Scientist: Which surface of the target does this binder cover?

Colleague: It lies across the β-sheet and neighboring loops of the RNA recognition motif of msa1, the multicopy suppressor of sporulation protein from Schizosaccharomyces pombe. That surface mixes exposed aromatic rings with charged side chains.

Scientist: The target sequence is: ACLFVASLNSSRSEEELTATVKDYFQQWGPLLHVKVLKDWLQRPYSFVQFQNTDDASKALSEAQNTILDGRHIRIERAKV

The starting design, a 74-residue minibinder, is: QSSDRLRRARVIFNGRTYDASYFILEDDDDDDGTYPYDVSWFDARENDWLAKQFKAPRDARTYRDGNFTFRRLN

The predicted pose of the binder on its target:
């Protein structure tokens, strides 16, 4: 199960964001993969893949619009 | 930050078909009526995400560049 996470802090490196996102989302369960990418305007976003679908569903609901590294993040379900 | 919504597409890349996710950067339209698309898909063989960026009209149904084909599903 995979989540799309946008509105990440653009002042951070890809490596820093990967670590930050991984640490934050691990609280909802074990992760299989975290990938940080940049859009056309160099704004970072991430795909966060959970081992368990139930954990992803909880994270989608609970982490939505919470503050991560000073920014309100936006989360959507992504198909893998 | 843009209010881009994640959408679904089908990608053919190097002869393989993938379920893909994309969004359009609607805040960043050009004078010529085209918009940036950001398309991403997971390649299980490489255990990694791949991505392609291109510009196309807001309602484009397909886009092709070399070994990459994009077809929007919504």
């Amino acid at each position: 199960a995979c989540l799309f996470v946008a509105s990440l802090n653009s002042s951070r490196s890809e490596e820093e964001l990967t670590a930050t996102v991984k640490d934050y989302f691990q609280q909802w369960g074990p992760l299989l993969h975290v990938k940080v990418l940049k859009d056309w305007l160099q704004r970072p976003y991430s795909f966060v893949q959970f081992q368990n679908t139930d954990d992803a569903s909880k994270a989608l609901s609970e982490a939505q619009n919470t503050i991560l590294d000073g920014r309100h993040i936006r989360i959507e379900r992504a198909k893998v | 930050q843009s209010s881009d919504r994640l959408r679904r597409a089908r990608v053919i890349f190097n002869g393989r078909t993938y379920d893909a996710s994309y969004f359009i950067l609607e805040d960043d339209d050009d004078d010529d009526g085209t918009y940036p698309y950001d398309v991403s898909w997971f390649d299980a063989r490489e255990n990694d995400w791949l991505a392609k960026q291109f510009k196309a009209p807001r309602d484009a149904r397909t886009y092709r560049d070399g070994n990459f084909t994009f077809r929007r599903l919504n």

How certain is what follows?

Colleague: The structures and the effects on binding are computed rather than measured, so either may be mistaken. Each candidate is compared with the template, meaning the best design so far.

Scientist: What does P36I do, in the binder's third strand?

Colleague: It is predicted to bind more weakly. Proline and isoleucine both rest against the target's Trp40, while binder Asp28 loses contact with target Leu41. Proline may help set the local backbone shape, and it stays.

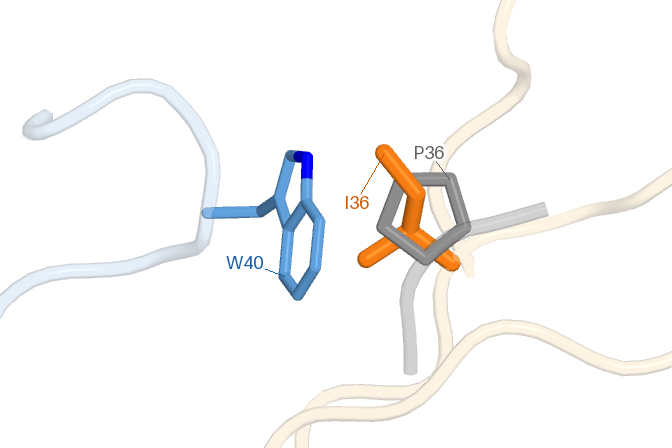
P36I beside target Trp40, with the old side chain gray, the new one orange and the target blue. Here and below, any dashes link polar atoms that lie close in one sampled model; the discussion ignores those that don't recur across predictions.

Scientist: And D4G, in the loop near the binder's amino terminus?

Colleague: The calculation strongly favors it, and it becomes the template. Asp4 makes a backbone hydrogen bond to target Arg74, whereas glycine only grazes target Glu76. Elsewhere, binder Gln53 gains a hydrogen bond to the backbone of target Asp39, and binder Asp28 leaves target Leu41. Glycine's flexibility may help, but these contacts don't readily explain so large a gain.

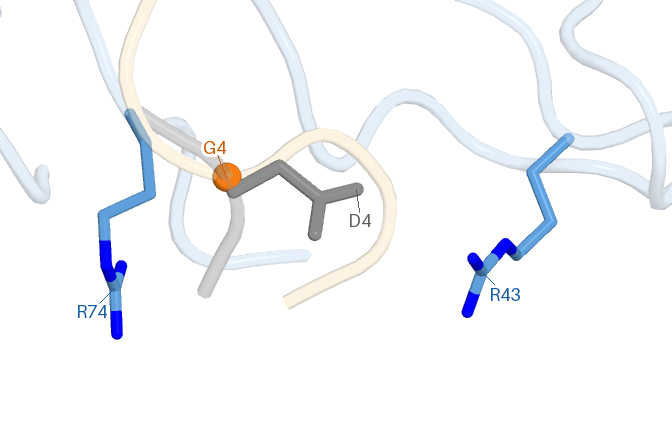
D4G with target Arg43 and Arg74.

Scientist: What about F23S/A51Q, in the second and fourth strands?

Colleague: That candidate is predicted to bind much more weakly. Phe23 sits against target Phe4, Asp39 and Tyr45, and serine keeps none of those contacts. Gln51 retains alanine's contact with target Leu37 and adds hydrogen bonds to target Tyr45 and the Lys38 backbone, while binder Asp38 and Gln53 lose bonds to the target backbone. Losing the ring is a plausible cause, though neither substitution is isolated.

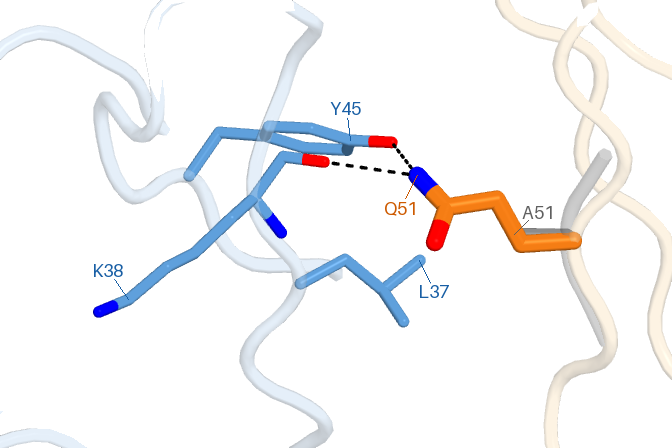
A51Q with target Leu37, Lys38 and Tyr45.

Scientist: How does L6D fare, in the loop before the first strand?

Colleague: It is strongly disfavored. Leu6 nestles against target Phe4 and Ala78 and makes a backbone hydrogen bond to target Glu76. With aspartate, the binder cannot be placed reliably, probably because a short, charged side chain suits this nonpolar patch poorly.

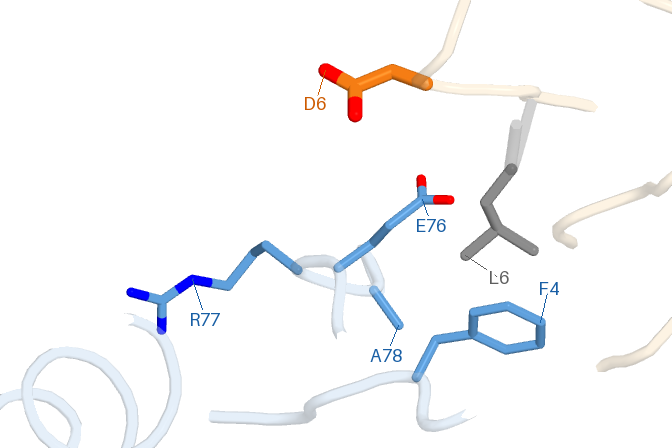
L6D laid onto the earlier design's pose, with target Phe4, Glu76, Arg77 and Ala78.

Scientist: And L6R/P36W?

Colleague: Predicted binding is much weaker, with no dependable arrangement of the complex. The pair replaces both the leucine on target Phe4 and Ala78 and the proline on target Trp40. Charge at the first site or bulk at the second could be responsible.

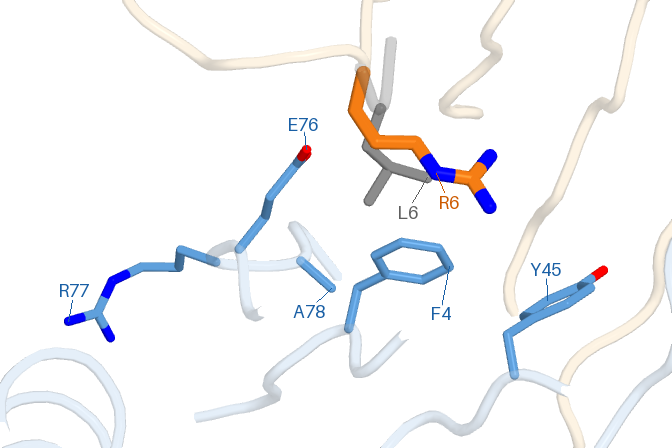
L6R with target Phe4, Tyr45, Glu76, Arg77 and Ala78.

Scientist: What happens with F23R alone?

Colleague: The calculation strongly disfavors it, and the binder's position becomes uncertain. Arginine might seem a partner for target Asp39, but Phe23 also meets the rings of target Phe4 and Tyr45. Together with the serine candidate, this suggests that the site prefers a hydrophobic ring.

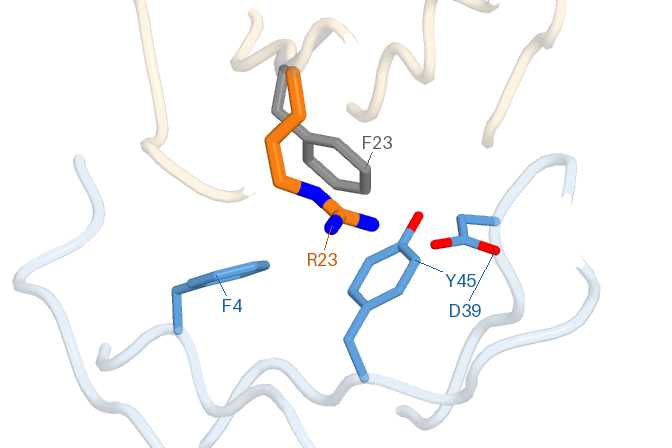
F23R with target Phe4, Asp39 and Tyr45.

Scientist: What about S21F, along the same strand?

Colleague: It is predicted to bind more tightly and is carried forward. Serine merely brushes target Lys79, whereas phenylalanine reaches target Phe47, Ala78, Lys79 and Val80. Binder Arg8 and Asp19 also settle against Val80 as binder Trp49 leaves it. The ring apparently covers nonpolar surface that serine is too small to fill.

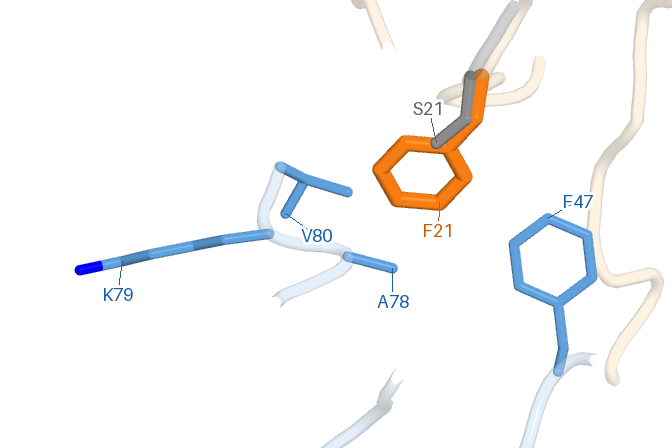
S21F with target Phe47, Ala78, Lys79 and Val80.

Scientist: And W49V, in the fourth strand?

Colleague: This one is expected to bind much more weakly. Binder Trp49 spans the target's Cys2, Lys35, Phe47 and Gln49, and hydrogen-bonds to that glutamine. Valine yields no trustworthy complex, presumably because it offers neither the broad ring nor its hydrogen bond donor.

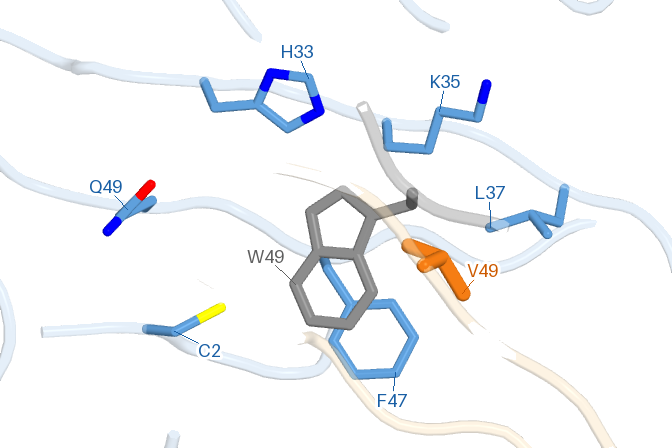
W49V with target Cys2, His33, Lys35, Leu37, Phe47 and Gln49.

Scientist: What does A51F do, two residues along?

Colleague: It is heavily disfavored by the calculation. Both side chains touch target Leu37, so the ring finds no new partner. Binder Tyr37 gains a backbone hydrogen bond to target Trp40, while binder Gln53 loses its bond to target Asp39. The added bulk may shift the strand.

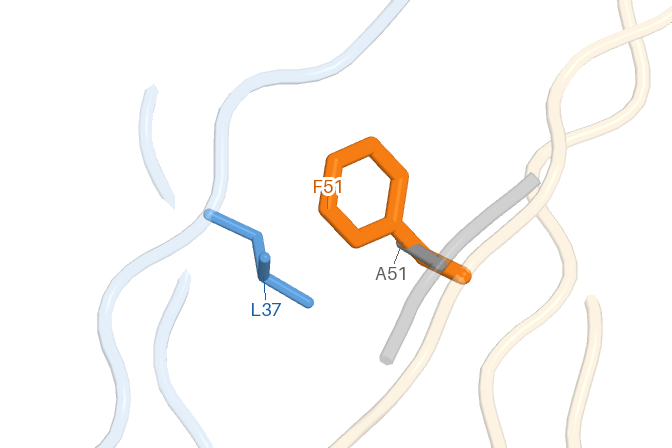
A51F with target Leu37.

Scientist: How about L6Q?

Colleague: It is predicted to bind far more weakly. Glutamine gives up leucine's hold on target Phe4, Glu76 and Ala78. Nearby contacts rearrange: binder Arg7 gains a salt bridge to Glu76, but binder Arg5 loses its backbone bond there and binder Arg8 leaves target Val80. Since glutamine is neutral, the common problem at position 6 seems to be lost hydrophobic contact.

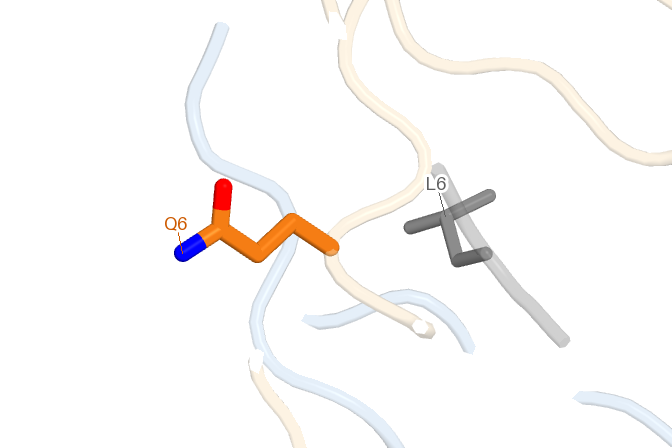
L6Q with the old binder laid onto the new pose and no target residue near enough to draw.

Scientist: And L25Q/L50K, in a loop and the fourth strand?

Colleague: The calculation favors the pair, and both enter the template. Leu25 lies against target Asp39, Trp40 and Leu41, while Gln25 instead hydrogen-bonds to target Asp39 and Arg43. An amide can both donate and accept, which may suit those opposite charges. Position 50 has no lasting target contact either way, but its contribution cannot be separated out.

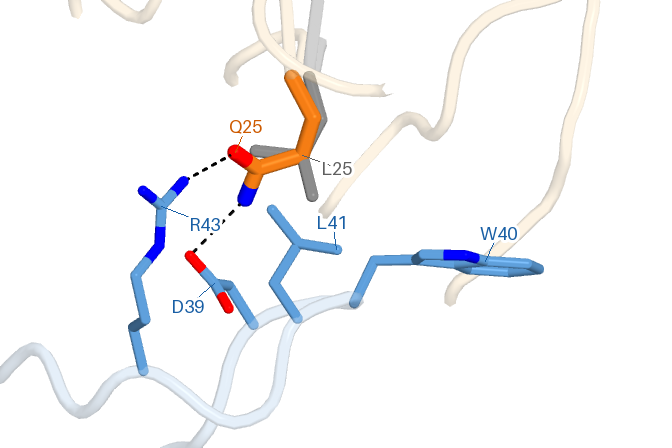
L25Q with target Asp39, Trp40, Leu41 and Arg43.

Scientist: What comes of R8K/A51Q, in the first and fourth strands?

Colleague: Weaker binding is predicted. Lys8 keeps arginine's contact with target Val80 and adds a hydrogen bond to the target's Lys79 backbone. Ala51 hardly reaches target Leu37, whereas glutamine presses against it and bonds to target Tyr45 and the Lys38 backbone. These gains don't explain the outcome, though new hydrogen bonds may not repay the cost of stripping water from polar groups.

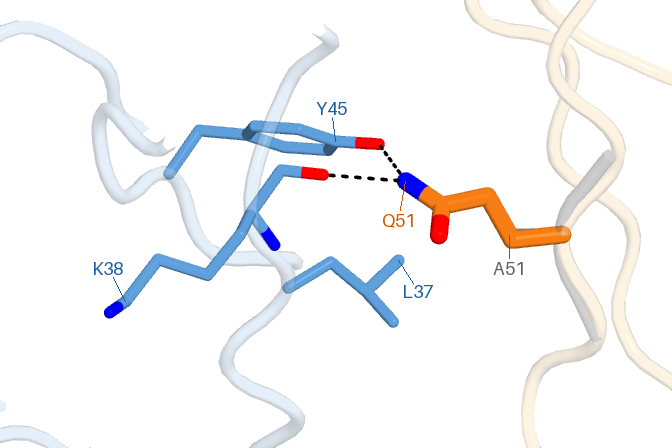
A51Q with target Leu37, Lys38 and Tyr45.

Scientist: What if F21S restores the original serine?

Colleague: The reversal is disfavored. Serine only skims target Phe47, Ala78 and Lys79, and binder Arg8 and Asp19 lose target Val80, although binder Trp49 regains it. This supports the ring's value in the current template too.

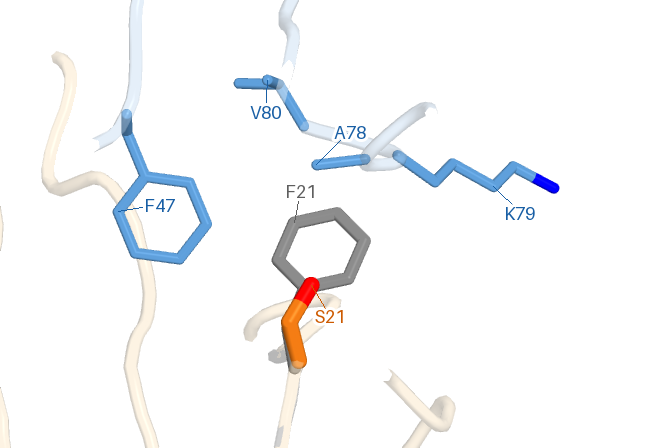
F21S with target Phe47, Ala78, Lys79 and Val80.

Scientist: And D48Y, in the fourth strand?

Colleague: That candidate is predicted to bind much more weakly. Asp48 forms a salt bridge with target Lys35, and with tyrosine no reliable binding mode emerges. The missing negative charge is a likely reason, though the added bulk could also matter.

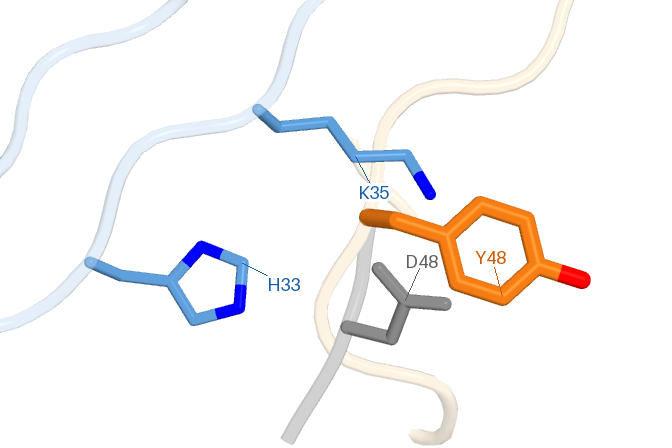
D48Y laid onto the earlier design's pose, with target His33 and Lys35.

Scientist: How does W49L compare with the template?

Colleague: It is strongly disfavored, and the binder's placement is again unresolved. Leucine is larger than valine, yet apparently cannot replace tryptophan across target Cys2, Lys35, Phe47 and Gln49. Hydrophobicity alone seems insufficient here.

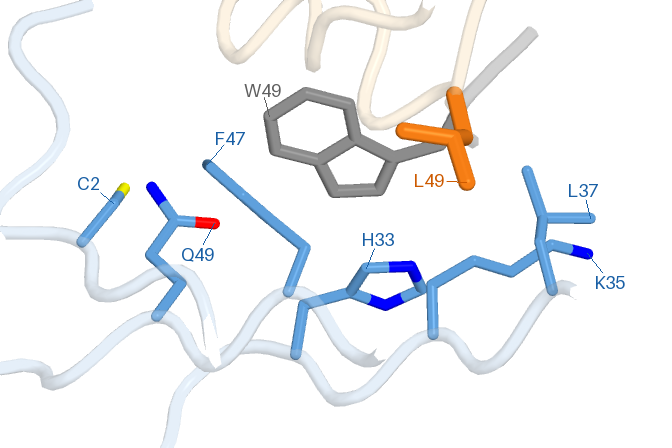
W49L with target Cys2, His33, Lys35, Leu37, Phe47 and Gln49.

Scientist: What about F21S/P57R, which includes a loop substitution?

Colleague: Much weaker binding is predicted. Ser21 makes only glancing contact with the patch that phenylalanine covers, binder Arg8 leaves target Val80, and binder Trp49 loses its hydrogen bond to target Gln49. Neither residue at 57 steadily touches the target. Because F21S alone costs less, P57R appears to add a penalty, perhaps by loosening the loop.

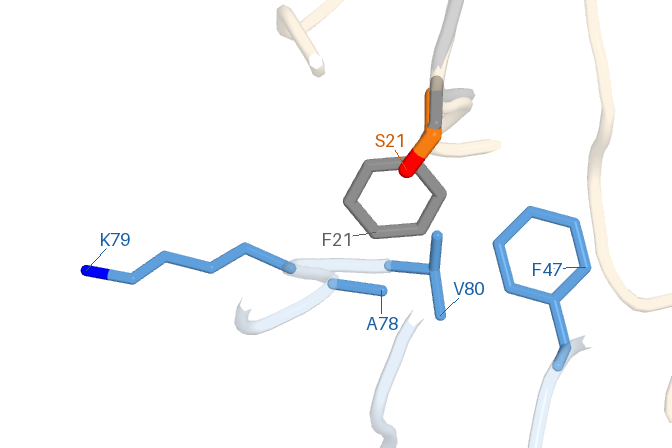
F21S with target Phe47, Ala78, Lys79 and Val80.

Scientist: And R8W/Q25F?

Colleague: The calculation disfavors it by a wide margin. Trp8 rests on target Lys79 in place of Val80, and Phe25 trades glutamine's hydrogen bonds for packing against target Asp39, Trp40 and Arg43. Binder Asn47 and Trp49 also lose their bonds to target His33 and Gln49. Covering charged residues with a ring may be costly, but either substitution could be responsible.

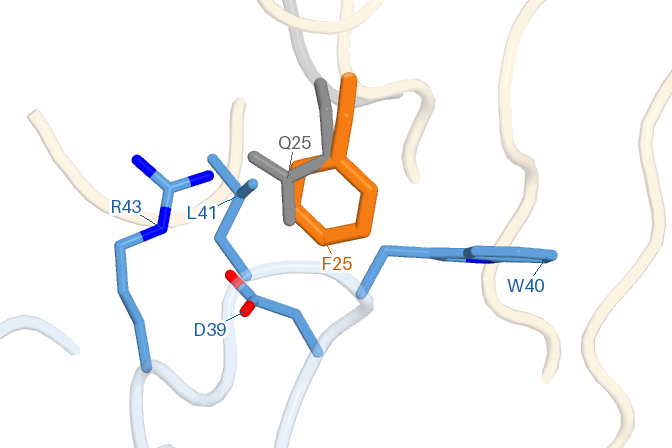
Q25F with target Asp39, Trp40, Leu41 and Arg43.

Scientist: Which design comes out best overall?

Colleague: The one carrying D4G/S21F/L25Q/L50K, which has a confidently modelled interface and is predicted to bind much more tightly than the start. Its sequence is: QSSGRLRRARVIFNGRTYDAFYFIQEDDDDDDGTYPYDVSWFDARENDWKAKQFKAPRDARTYRDGNFTFRRLN

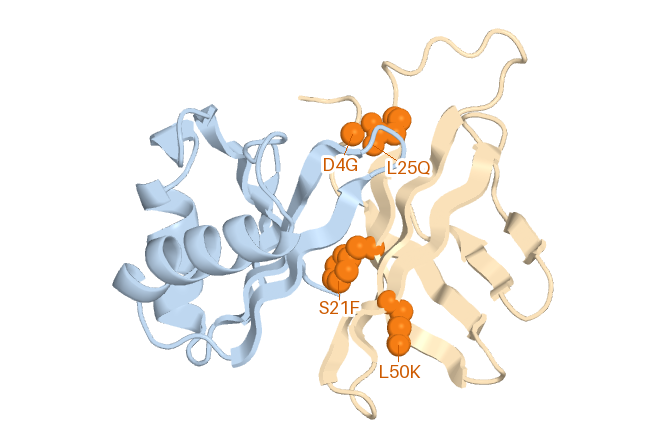
The final complex, with the target pale blue, the binder pale orange and side chains that differ from the start as orange spheres.

Scientist: So what does this target want from a binder?

Colleague: The predictions favor hydrophobic cover for its sheet: binder Leu6 and Phe23 around target Phe4, and binder Phe21 and Trp49 around target Phe47. At the margins, they favor an acidic residue at binder position 48 facing target Lys35, proline at 36 against target Trp40, and glycine at 4. Binder Gln25, bonding to target Asp39 and Arg43, is favored together with binder Lys50.

They argue against polar or charged residues at binder positions 6 and 23, smaller side chains at 21 and 49, and a bulky ring at 51. Extra hydrogen bonds alone do not ensure tighter predicted binding.